# Side-chain preferences of an antibody Fv against a DUF3489 protein

The surface covered by this antibody Fv has an arginine-rich patch, a helix bearing acidic side chains, and a short turn between strands. It belongs to a DUF3489 domain-containing protein from Sphingomonadaceae.

Target sequence: MDDIQQTTESVSEAPAPARPSKAAAVIKLLSRNRGATLADIMEATHWQAHSARAFLSGVRKKRELLKEARRTGETSYRLAN

Starting Fv: VH: QVQLQESGPGLVKPSETLSLTCTVSGFSVEYRFGHWVRQAPGKGLEWLGVIDRNGKTQYNTPFTSRLTISVDTSKNQFSLKLSSVTAADTAVYYCARESDDAFDHWGQGTLVTVSS VL: EIVLTQSPDFQSVTPKEKVTITCRASQSVDEYLHWYQQKPDQSPKLLIKHINELESGIPSRFSGSGSGTDFTLTINSLEAEDAATYYCQQTLGSPYTFGQGTKLEIK

Backbone model:
């Protein structure tokens, strides 16, 4: 994808992009009543499993993160209100 | 980027085994649930079964004696075998993945005709 | 088994009009009620999950509502491309089941 342009700088940030960060996207998922599974987080961010787990560990240091089971038996995580 | 694709024979003789494979890309079968759904010509959708990331299955009641769903994580595939087929098993067969409690991606479907 | 009954089975509607399709479950399905669109010779496409959550890329003219056993898919200001069969689905428990479908034609 990037092999066509050979400039001294890679992609530079355009003025005020409207998209939320990957961290903000994960926080939005964790704020749902059903929360998010590890797979949900990995897909939303394109992170690997260990990175998604590291992010959850970081969130847990600052906020209460609940660990629950979905109807499927999957573990989900959500922020406590 | 998430894609599912059914493959397998389109014609199966009565009493034989229907065998299909779903090849997936854009996600790993070990992180999502794989489903099989079929649709007879002109009819509605019929759920057949599911396989989870641990290989555990659940089958729709009429199919418990004839249906086997399996997963091959090294190939990123899951498969369906339906034994002792009759003309009533003629249908388009879909594979689908479950994410966030719904079937958010489906294969294009493959018609399997059961005929002598 | 949870039976989902859709109404109507078939509806012919003029473009730009509002359409309402109902789905009634034989027992409560909580929030595990979803809607799919299937155009001729295509696979189903997820429109709405968890009663009222619109999937990414689906036009805002589609909406869902309801609770418990009674659910509604609403299409405001129909477009010709909306000619399709619509299915509700429950995923509260196995066996997962679909409604019988509602075929929508545009005049």
């Amino acid at each position: 994808m990037d092999d066509i342009q050979q400039t001294t700088e890679s992609v530079s940030e355009a003025p005020a992009p409207a998209r939320p960060s990957k961290a903000a996207a994960v926080i939005k998922l964790l704020s749902r009543n059903r929360g998010a599974t590890l797979a949900d987080i990995m897909e939303a961010t394109h992170w690997q499993a260990h990175s998604a787990r590291a992010f959850l560990s970081g969130v847990r240091k600052k906020r209460e993160l609940l660990k629950e089971a979905r109807r499927t038996g999957e573990t989900s995580y959500r922020l406590a209100n | 980027q998430v894609q599912l694709q059914e493959s397998g024979p389109g014609l199966v003789k009565p009493s034989e085994t229907l065998s299909l494979t779903c090849t997936v890309s854009g996600f790993s079968v070990e992180y999502r649930f794989g489903h099989w759904v079929r649709q007879a010509p002109g009819k509605g959708l019929e759920w057949l079964g599911v396989i989870d990331r641990n290989g555990k299955t659940q089958y729709n009641t009429p199919f418990t004696s004839r249906l086997t769903i399996s997963v091959d994580t090294s190939k990123n595939q899951f498969s369906l075998k339906l034994s002792s087929v009759t003309a009533a098993d003629t249908a388009v067969y879909y594979c689908a993945r479950e994410s966030d409690d719904a079937f958010d991606h489906w294969g294009q479907g493959t018609l399997v005709t059961v005929s002598s | 088994e949870i039976v989902l009954t859709q109404s109507p089975d078939f509806q012919s509607v003029t473009p730009k009009e509002k359409v309402t399709i109902t789905c009634r479950a034989s027992q409560s399905v909580d929030e595990y009620l979803h809607w799919y669109q299937q155009k001729p010779d295509q696979s189903p496409k997820l429109l709405i999950k968890h009663i009222n959550e619109l999937e990414s890329g689906i036009p805002s003219r589609f909406s869902g509502s309801g609770s418990g056993t009674d659910f509604t898919l609403t299409i405001n200001s129909l477009e010709a491309e909306d000619a399709a069969t619509y299915y509700c689905q429950q995923t509260l428990g196995s066996p997962y089941t679909f409604g019988q479908g509602t075929k929508l034609e545009i005049k």

Numbering is sequential along each chain, and antibody residues are marked VH or VL. Initially, acidic antibody residues meet target R32, R34, R70 and R71, while VH arginines meet target D40, E43 and E74. All structures and binding outcomes are computed, and none has experimental support. Each variant is compared with the template, the best design up to that point.

## 1. VL Y96L

This CDR-L3 substitution is predicted to improve binding and is carried forward. Tyrosine hydrogen-bonds to target R71, whereas leucine rests against it. That arginine also loses its salt bridge with VH D101 and its contact with VL Y32, so a good nonpolar fit may outweigh polar pairing here.

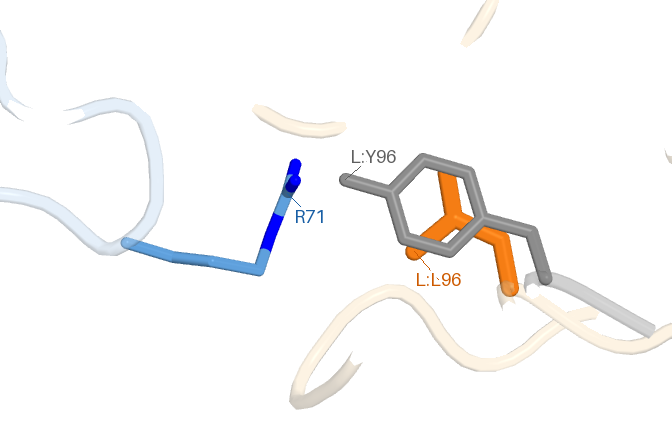
VL Y96L beside target R71, with the old side chain gray, the new one orange and the target blue. Each close-up shows one of several predicted models, with close polar atoms joined by dashes; the text follows the consensus of the predictions, so the two can differ.

## 2. VH F33I/VL L92F

Predicted affinity is higher with these CDR-H1 and CDR-L3 substitutions, and both enter the template. VH I33 keeps the contact with target T72 but gives up E74. VH D52 now meets target T72, VH R53 forms a backbone-to-backbone hydrogen bond with it, and VH Y31 reaches target A49. VL F92 makes no lasting contact, where leucine only grazed target R71.

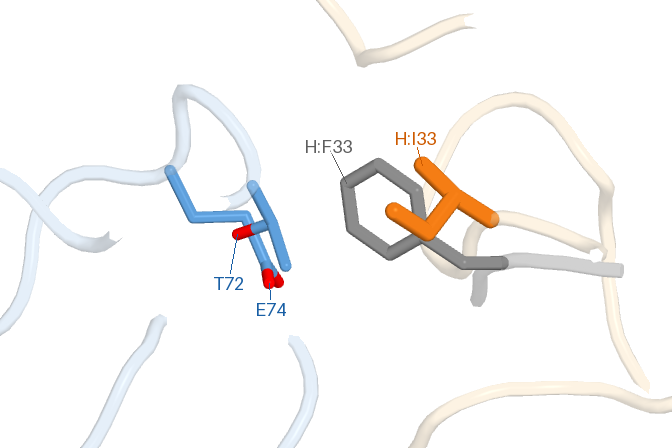
VH F33I with target T72 and E74.

## 3. VH I33F

Restoring phenylalanine alone is disfavored by the calculation. Contact with target E74 returns, but the new contacts of VH Y31, D52 and R53 disappear. Because VL F92 stays, this isolates a benefit of isoleucine, whose smaller side chain probably lets CDR-H2 settle against the target turn.

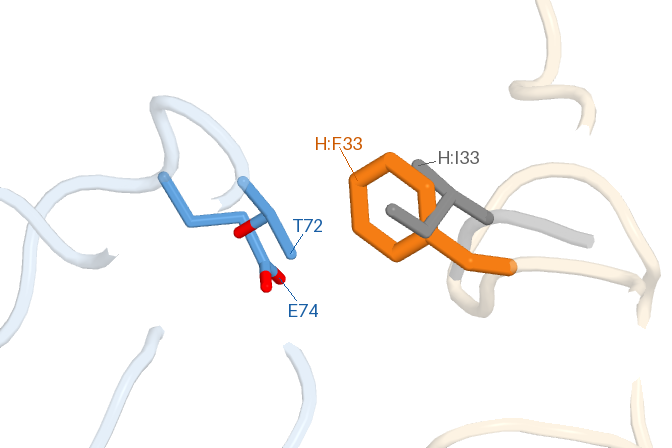
VH I33F with target T72 and E74.

## 4. VH R32Y/D52Y

With tyrosines at these CDR-H1 and CDR-H2 positions, the Fv is predicted to bind more weakly. VH R32 lies against target A39 and forms salt bridges with D40 and E43, none of which tyrosine maintains. VH Y52 still touches target T72 and adds a hydrogen bond to R71, but the Fv shifts. Lost charge pairing is a plausible cause, although the two effects are not separated.

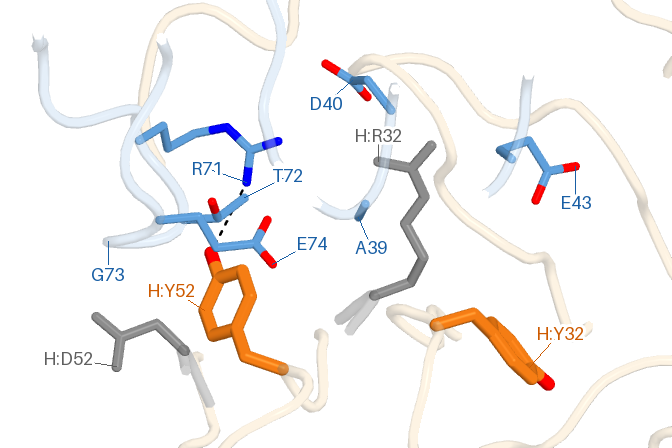
VH R32Y/D52Y with target A39, D40, E43 and R71 through E74.

## 5. VH R32S

Serine at this position is predicted to impair binding. The arginine's contacts with the acidic helix vanish, the Fv again moves, and VH Y31 leaves target M42 and A49. This single substitution suggests that VH R32 helps set the orientation of the antibody.

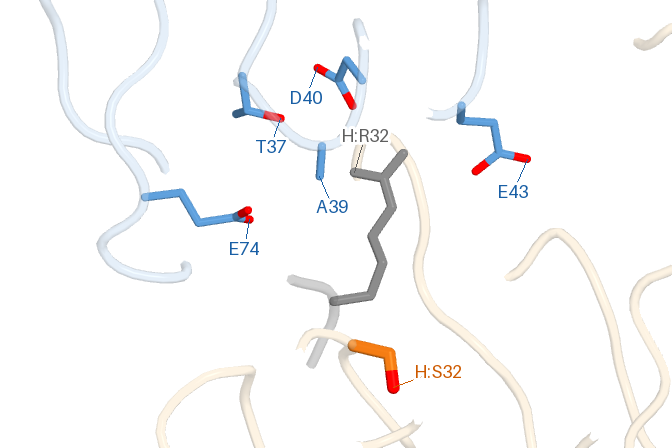
VH R32S with target A39, D40 and E43.

## 6. VL E53Q

Predicted affinity is lower after this CDR-L2 substitution. Glutamate forms a salt bridge with target R34, while glutamine finds no stable partner. The two are nearly the same size, which points to the negative charge as the useful feature.

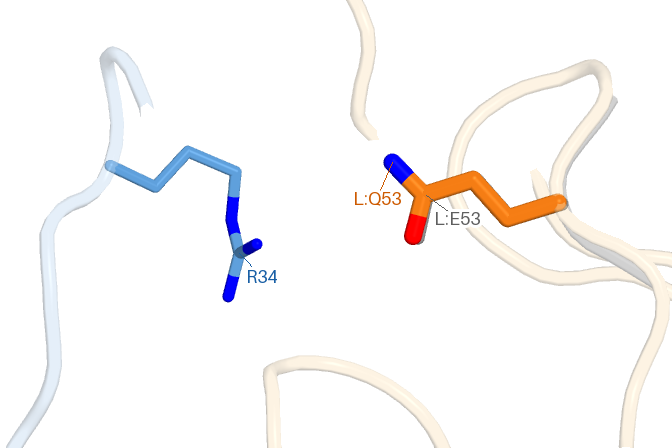
VL E53Q with target R34.

## 7. VL K49Q/L96E

The calculation strongly disfavors this framework and CDR-L3 pair. VL Q49 removes a positive charge near target R34, and VL E96 replaces nonpolar contact with a salt bridge to target R71, so both look electrostatically sensible. However, VL H50 loses its hydrogen bond to target R34. That loss, or the cost of stripping water from glutamate, may contribute, but neither substitution can be blamed alone.

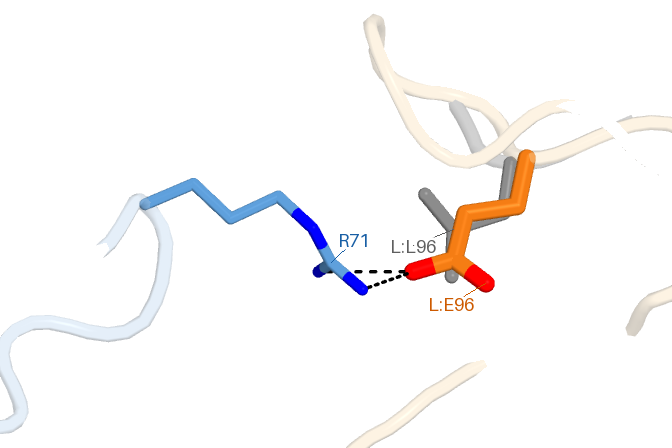
VL L96E with target R71.

## 8. VL E31D

Shortening this CDR-L1 side chain is predicted to weaken binding. Glutamate just brushes target R34, and aspartate makes no persistent contact. Reach may matter, though so marginal a contact explains little.

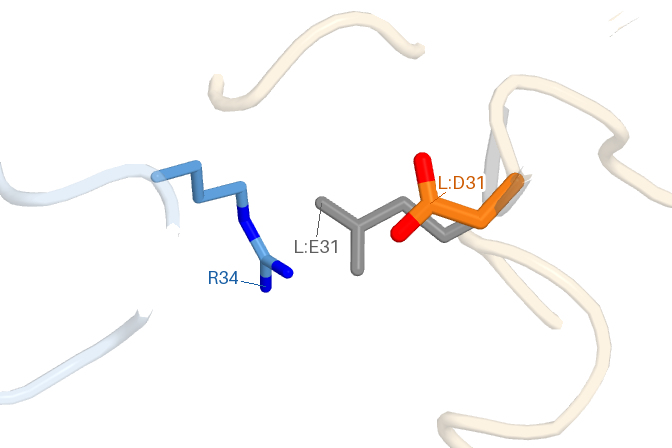
VL E31D with target R34.

## 9. VH D101L

This CDR-H3 variant is predicted to bind more tightly and becomes the template. Aspartate only skims target R34, R70 and R71, whereas leucine sits against R70. VL E31 gains a salt bridge to target R34 and VL Y32 closes against the same residue, although VH Y31 leaves target A49. Leucine plausibly suits the aliphatic stem of arginine better than a poorly paired carboxylate does.

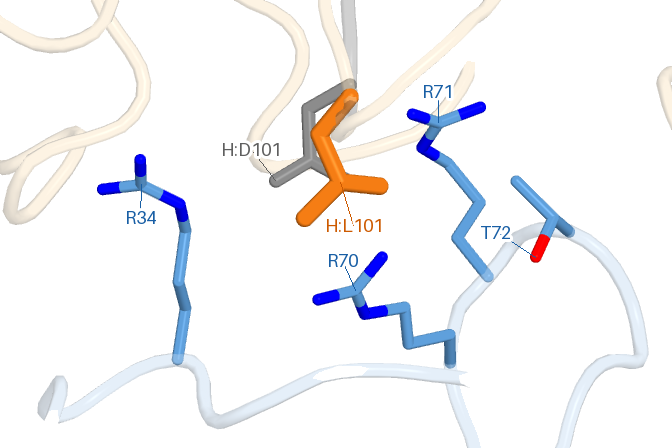
VH D101L with target R34, R70, R71 and T72.

## 10. VH R32K/VL E53D

These charge-preserving substitutions lower predicted affinity. VH K32 keeps the salt bridge to target E43 but not the contacts with A39 and D40, and VL D53 falls short of a salt bridge to target R34. CDR-H2 also loses contacts with the target turn. Length and shape appear to matter beyond charge, at one or both positions.

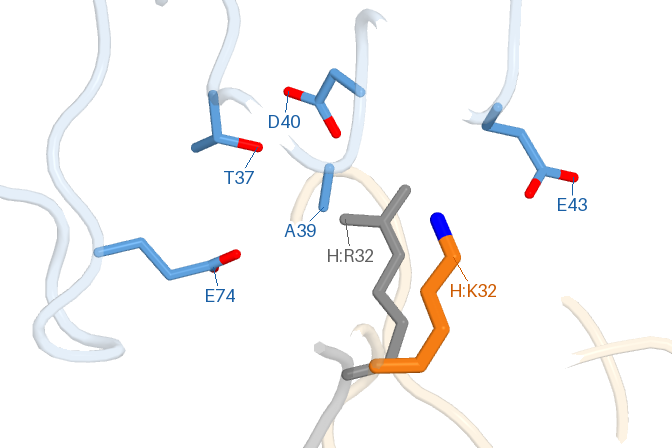
VH R32K with target A39, D40 and E43.

## 11. VL L96T

Threonine here is predicted to impair binding. It scarcely reaches target R71, against which leucine rests, and VH D52 and R53 lose contacts with target T72 and G73. Despite gains elsewhere, the result suggests that this site needs more nonpolar bulk than threonine offers.

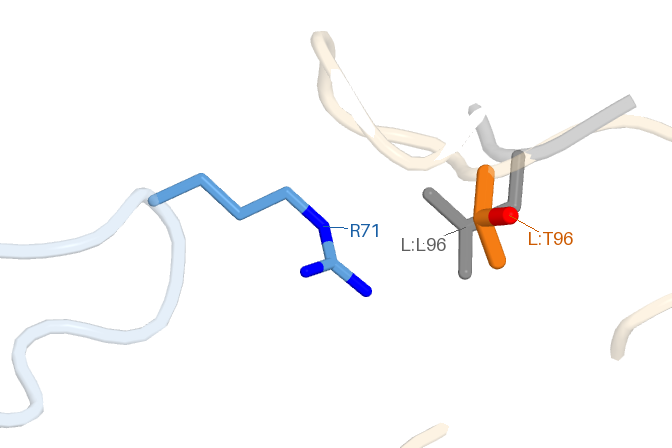
VL L96T with target R71.

## 12. VH D100Y

Predicted affinity is much lower with this CDR-H3 substitution. Aspartate forms salt bridges with target R32, R34 and R70, which apparently outweigh its closeness to target D40. A bulky neutral ring cannot supply that charge. The variant cannot be placed reliably on the target, so its contacts remain unknown.

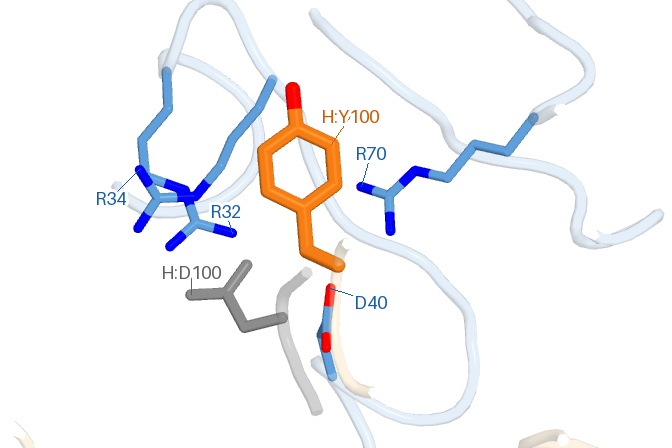
VH D100Y with target R32, R34, D40 and R70.

## 13. VH I33A/L101D

This pair is predicted to bind far more weakly. VH A33 still touches target T72, but VH D101 trades leucine's contact with target R70 for glancing ones. VH R53 loses its hold on the target turn, and VL E31 fits less closely against target R34. The direction agrees with variant 9, while the share due to alanine is unresolved.

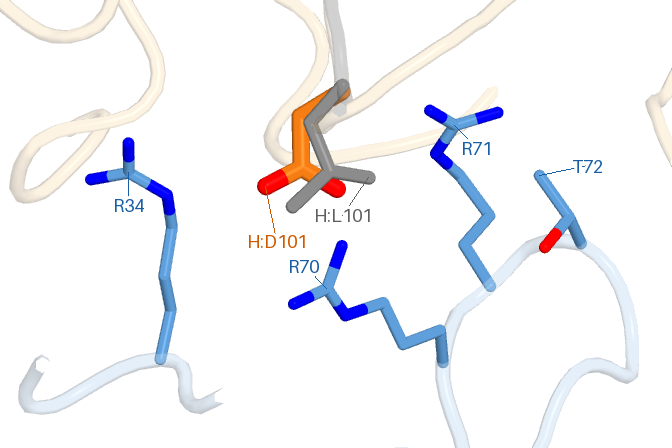
VH L101D with target R34, R70, R71 and T72.

## 14. VH N54T/VL E53Y

Together, these CDR-H2 and CDR-L2 substitutions are predicted to impair binding severely. VH T54 stays against target G73 but lacks asparagine's hydrogen bond to its backbone, and VL Y53 forfeits the salt bridge to target R34. Each removes a polar interaction, and both may contribute.

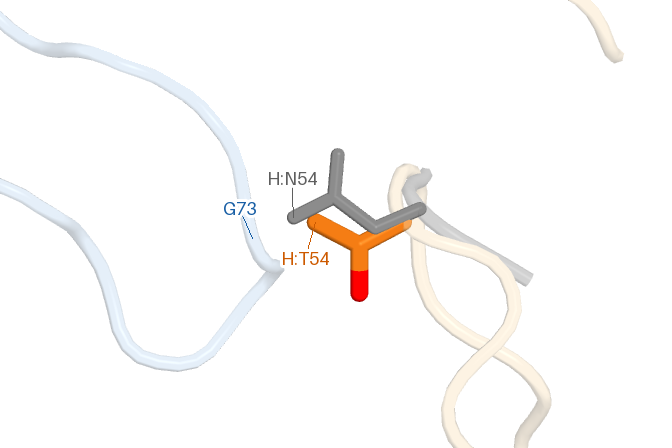
VH N54T with target G73.

## 15. VL T91N

This CDR-L3 substitution is disfavored by the calculation. Threonine hydrogen-bonds to target R71 through its backbone, and asparagine also bonds to that residue. However, salt bridges from VH E98 to target R71 and from VH D100 to target R70 are lost, suggesting an indirect disturbance of CDR-H3.

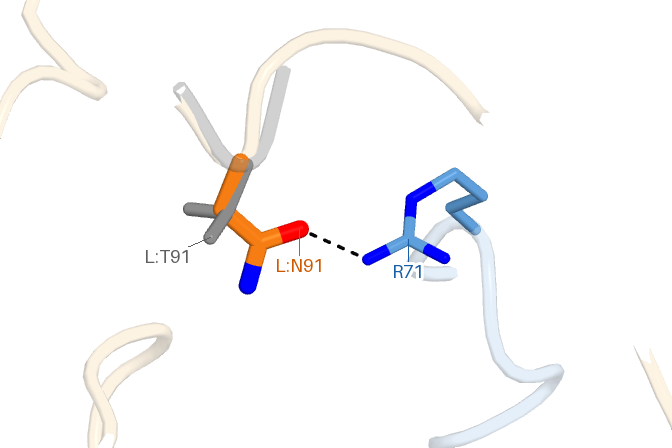
VL T91N with target R71.

## 16. VH L101E

Glutamate at this position gives lower predicted affinity. It keeps contact with target R70 and even adds a salt bridge, yet VL E31 and Y32 no longer nestle against target R34. As with aspartate, an acid here seems to cost the neighboring light chain its fit.

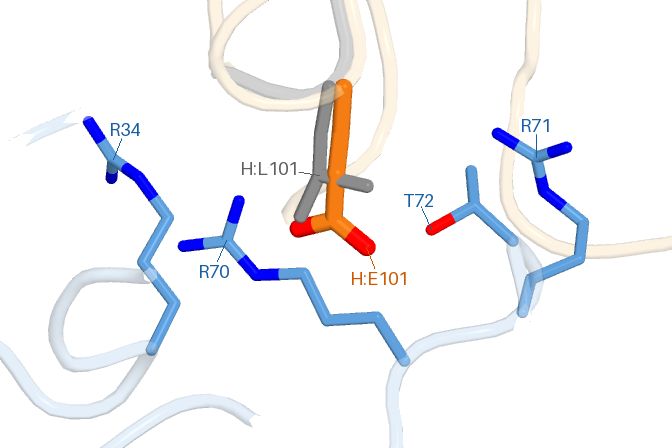
VH L101E with target R34, R70, R71 and T72.

## 17. VH R97N

This substitution at the base of CDR-H3 is predicted to weaken binding. The salt bridge to target E43 disappears, and VH R32 also releases target A39 and D40. A new hydrogen bond from VH S99 to target E43 apparently fails to compensate, so the two VH arginines may hold the helix cooperatively.

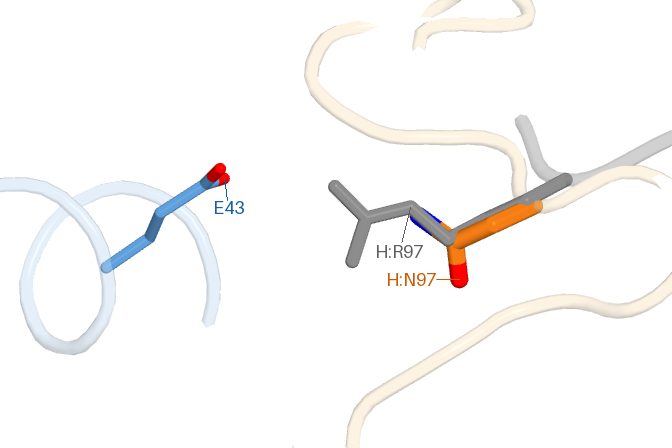
VH R97N with target E43.

## 18. VL T91H

The histidine variant is predicted to bind more weakly. The backbone hydrogen bond to target R71 survives, but the same CDR-H3 salt bridges break as with asparagine, and VH E98 now lies near the like charge of target E74. Both replacements are larger than threonine and may crowd this junction.

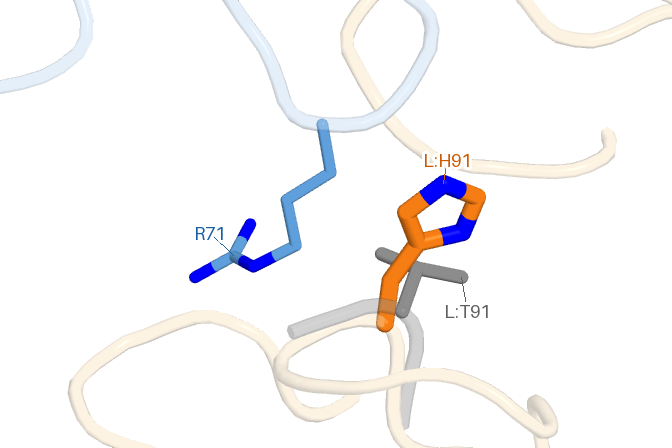
VL T91H with target R71.

## What the target asks of a binder

The best design is variant 9, which carries VH F33I/D101L and VL L92F/Y96L and is predicted to bind far more tightly than the starting Fv.

Final Fv: VH: QVQLQESGPGLVKPSETLSLTCTVSGFSVEYRIGHWVRQAPGKGLEWLGVIDRNGKTQYNTPFTSRLTISVDTSKNQFSLKLSSVTAADTAVYYCARESDLAFDHWGQGTLVTVSS VL: EIVLTQSPDFQSVTPKEKVTITCRASQSVDEYLHWYQQKPDQSPKLLIKHINELESGIPSRFSGSGSGTDFTLTINSLEAEDAATYYCQQTFGSPLTFGQGTKLEIK

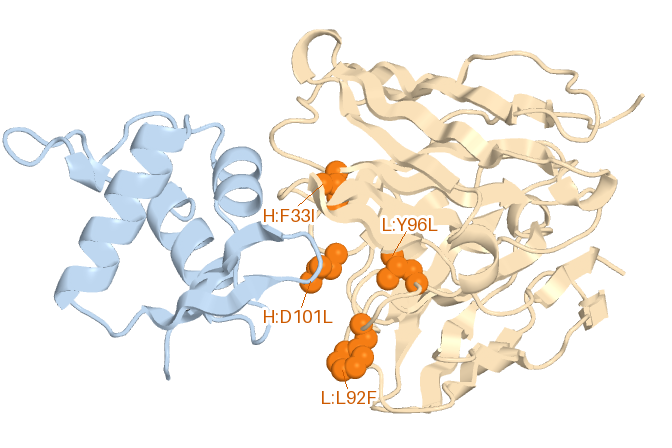
The final complex, with the target pale blue, the Fv pale orange and side chains that differ from the start as orange spheres.

The predictions favor well-placed complementary charges. The target's arginine patch calls for VH D100, with VL E53 and E31 reaching target R34. VH E98 pairs with target R71, although it is never itself varied. The acidic helix is best served by arginines at VH 32 and 97.

Beside these charges, the predictions favor medium-sized aliphatic residues: leucine at VL 96 against target R71, leucine at VH 101 against target R70, and isoleucine at VH 33 against target T72. Threonine is preferred at VL 91, and VH N54 supplies a hydrogen bond to the target turn, though its contribution is not isolated. VL F92 has no demonstrated benefit of its own.

The calculations argue against neutralizing or shortening the paired charged residues, enlarging VL 91, and returning aromatic rings to VH 33 or VL 96. They also discourage adding an acid merely because a target arginine is near, since a new salt bridge can come with a poorer fit elsewhere.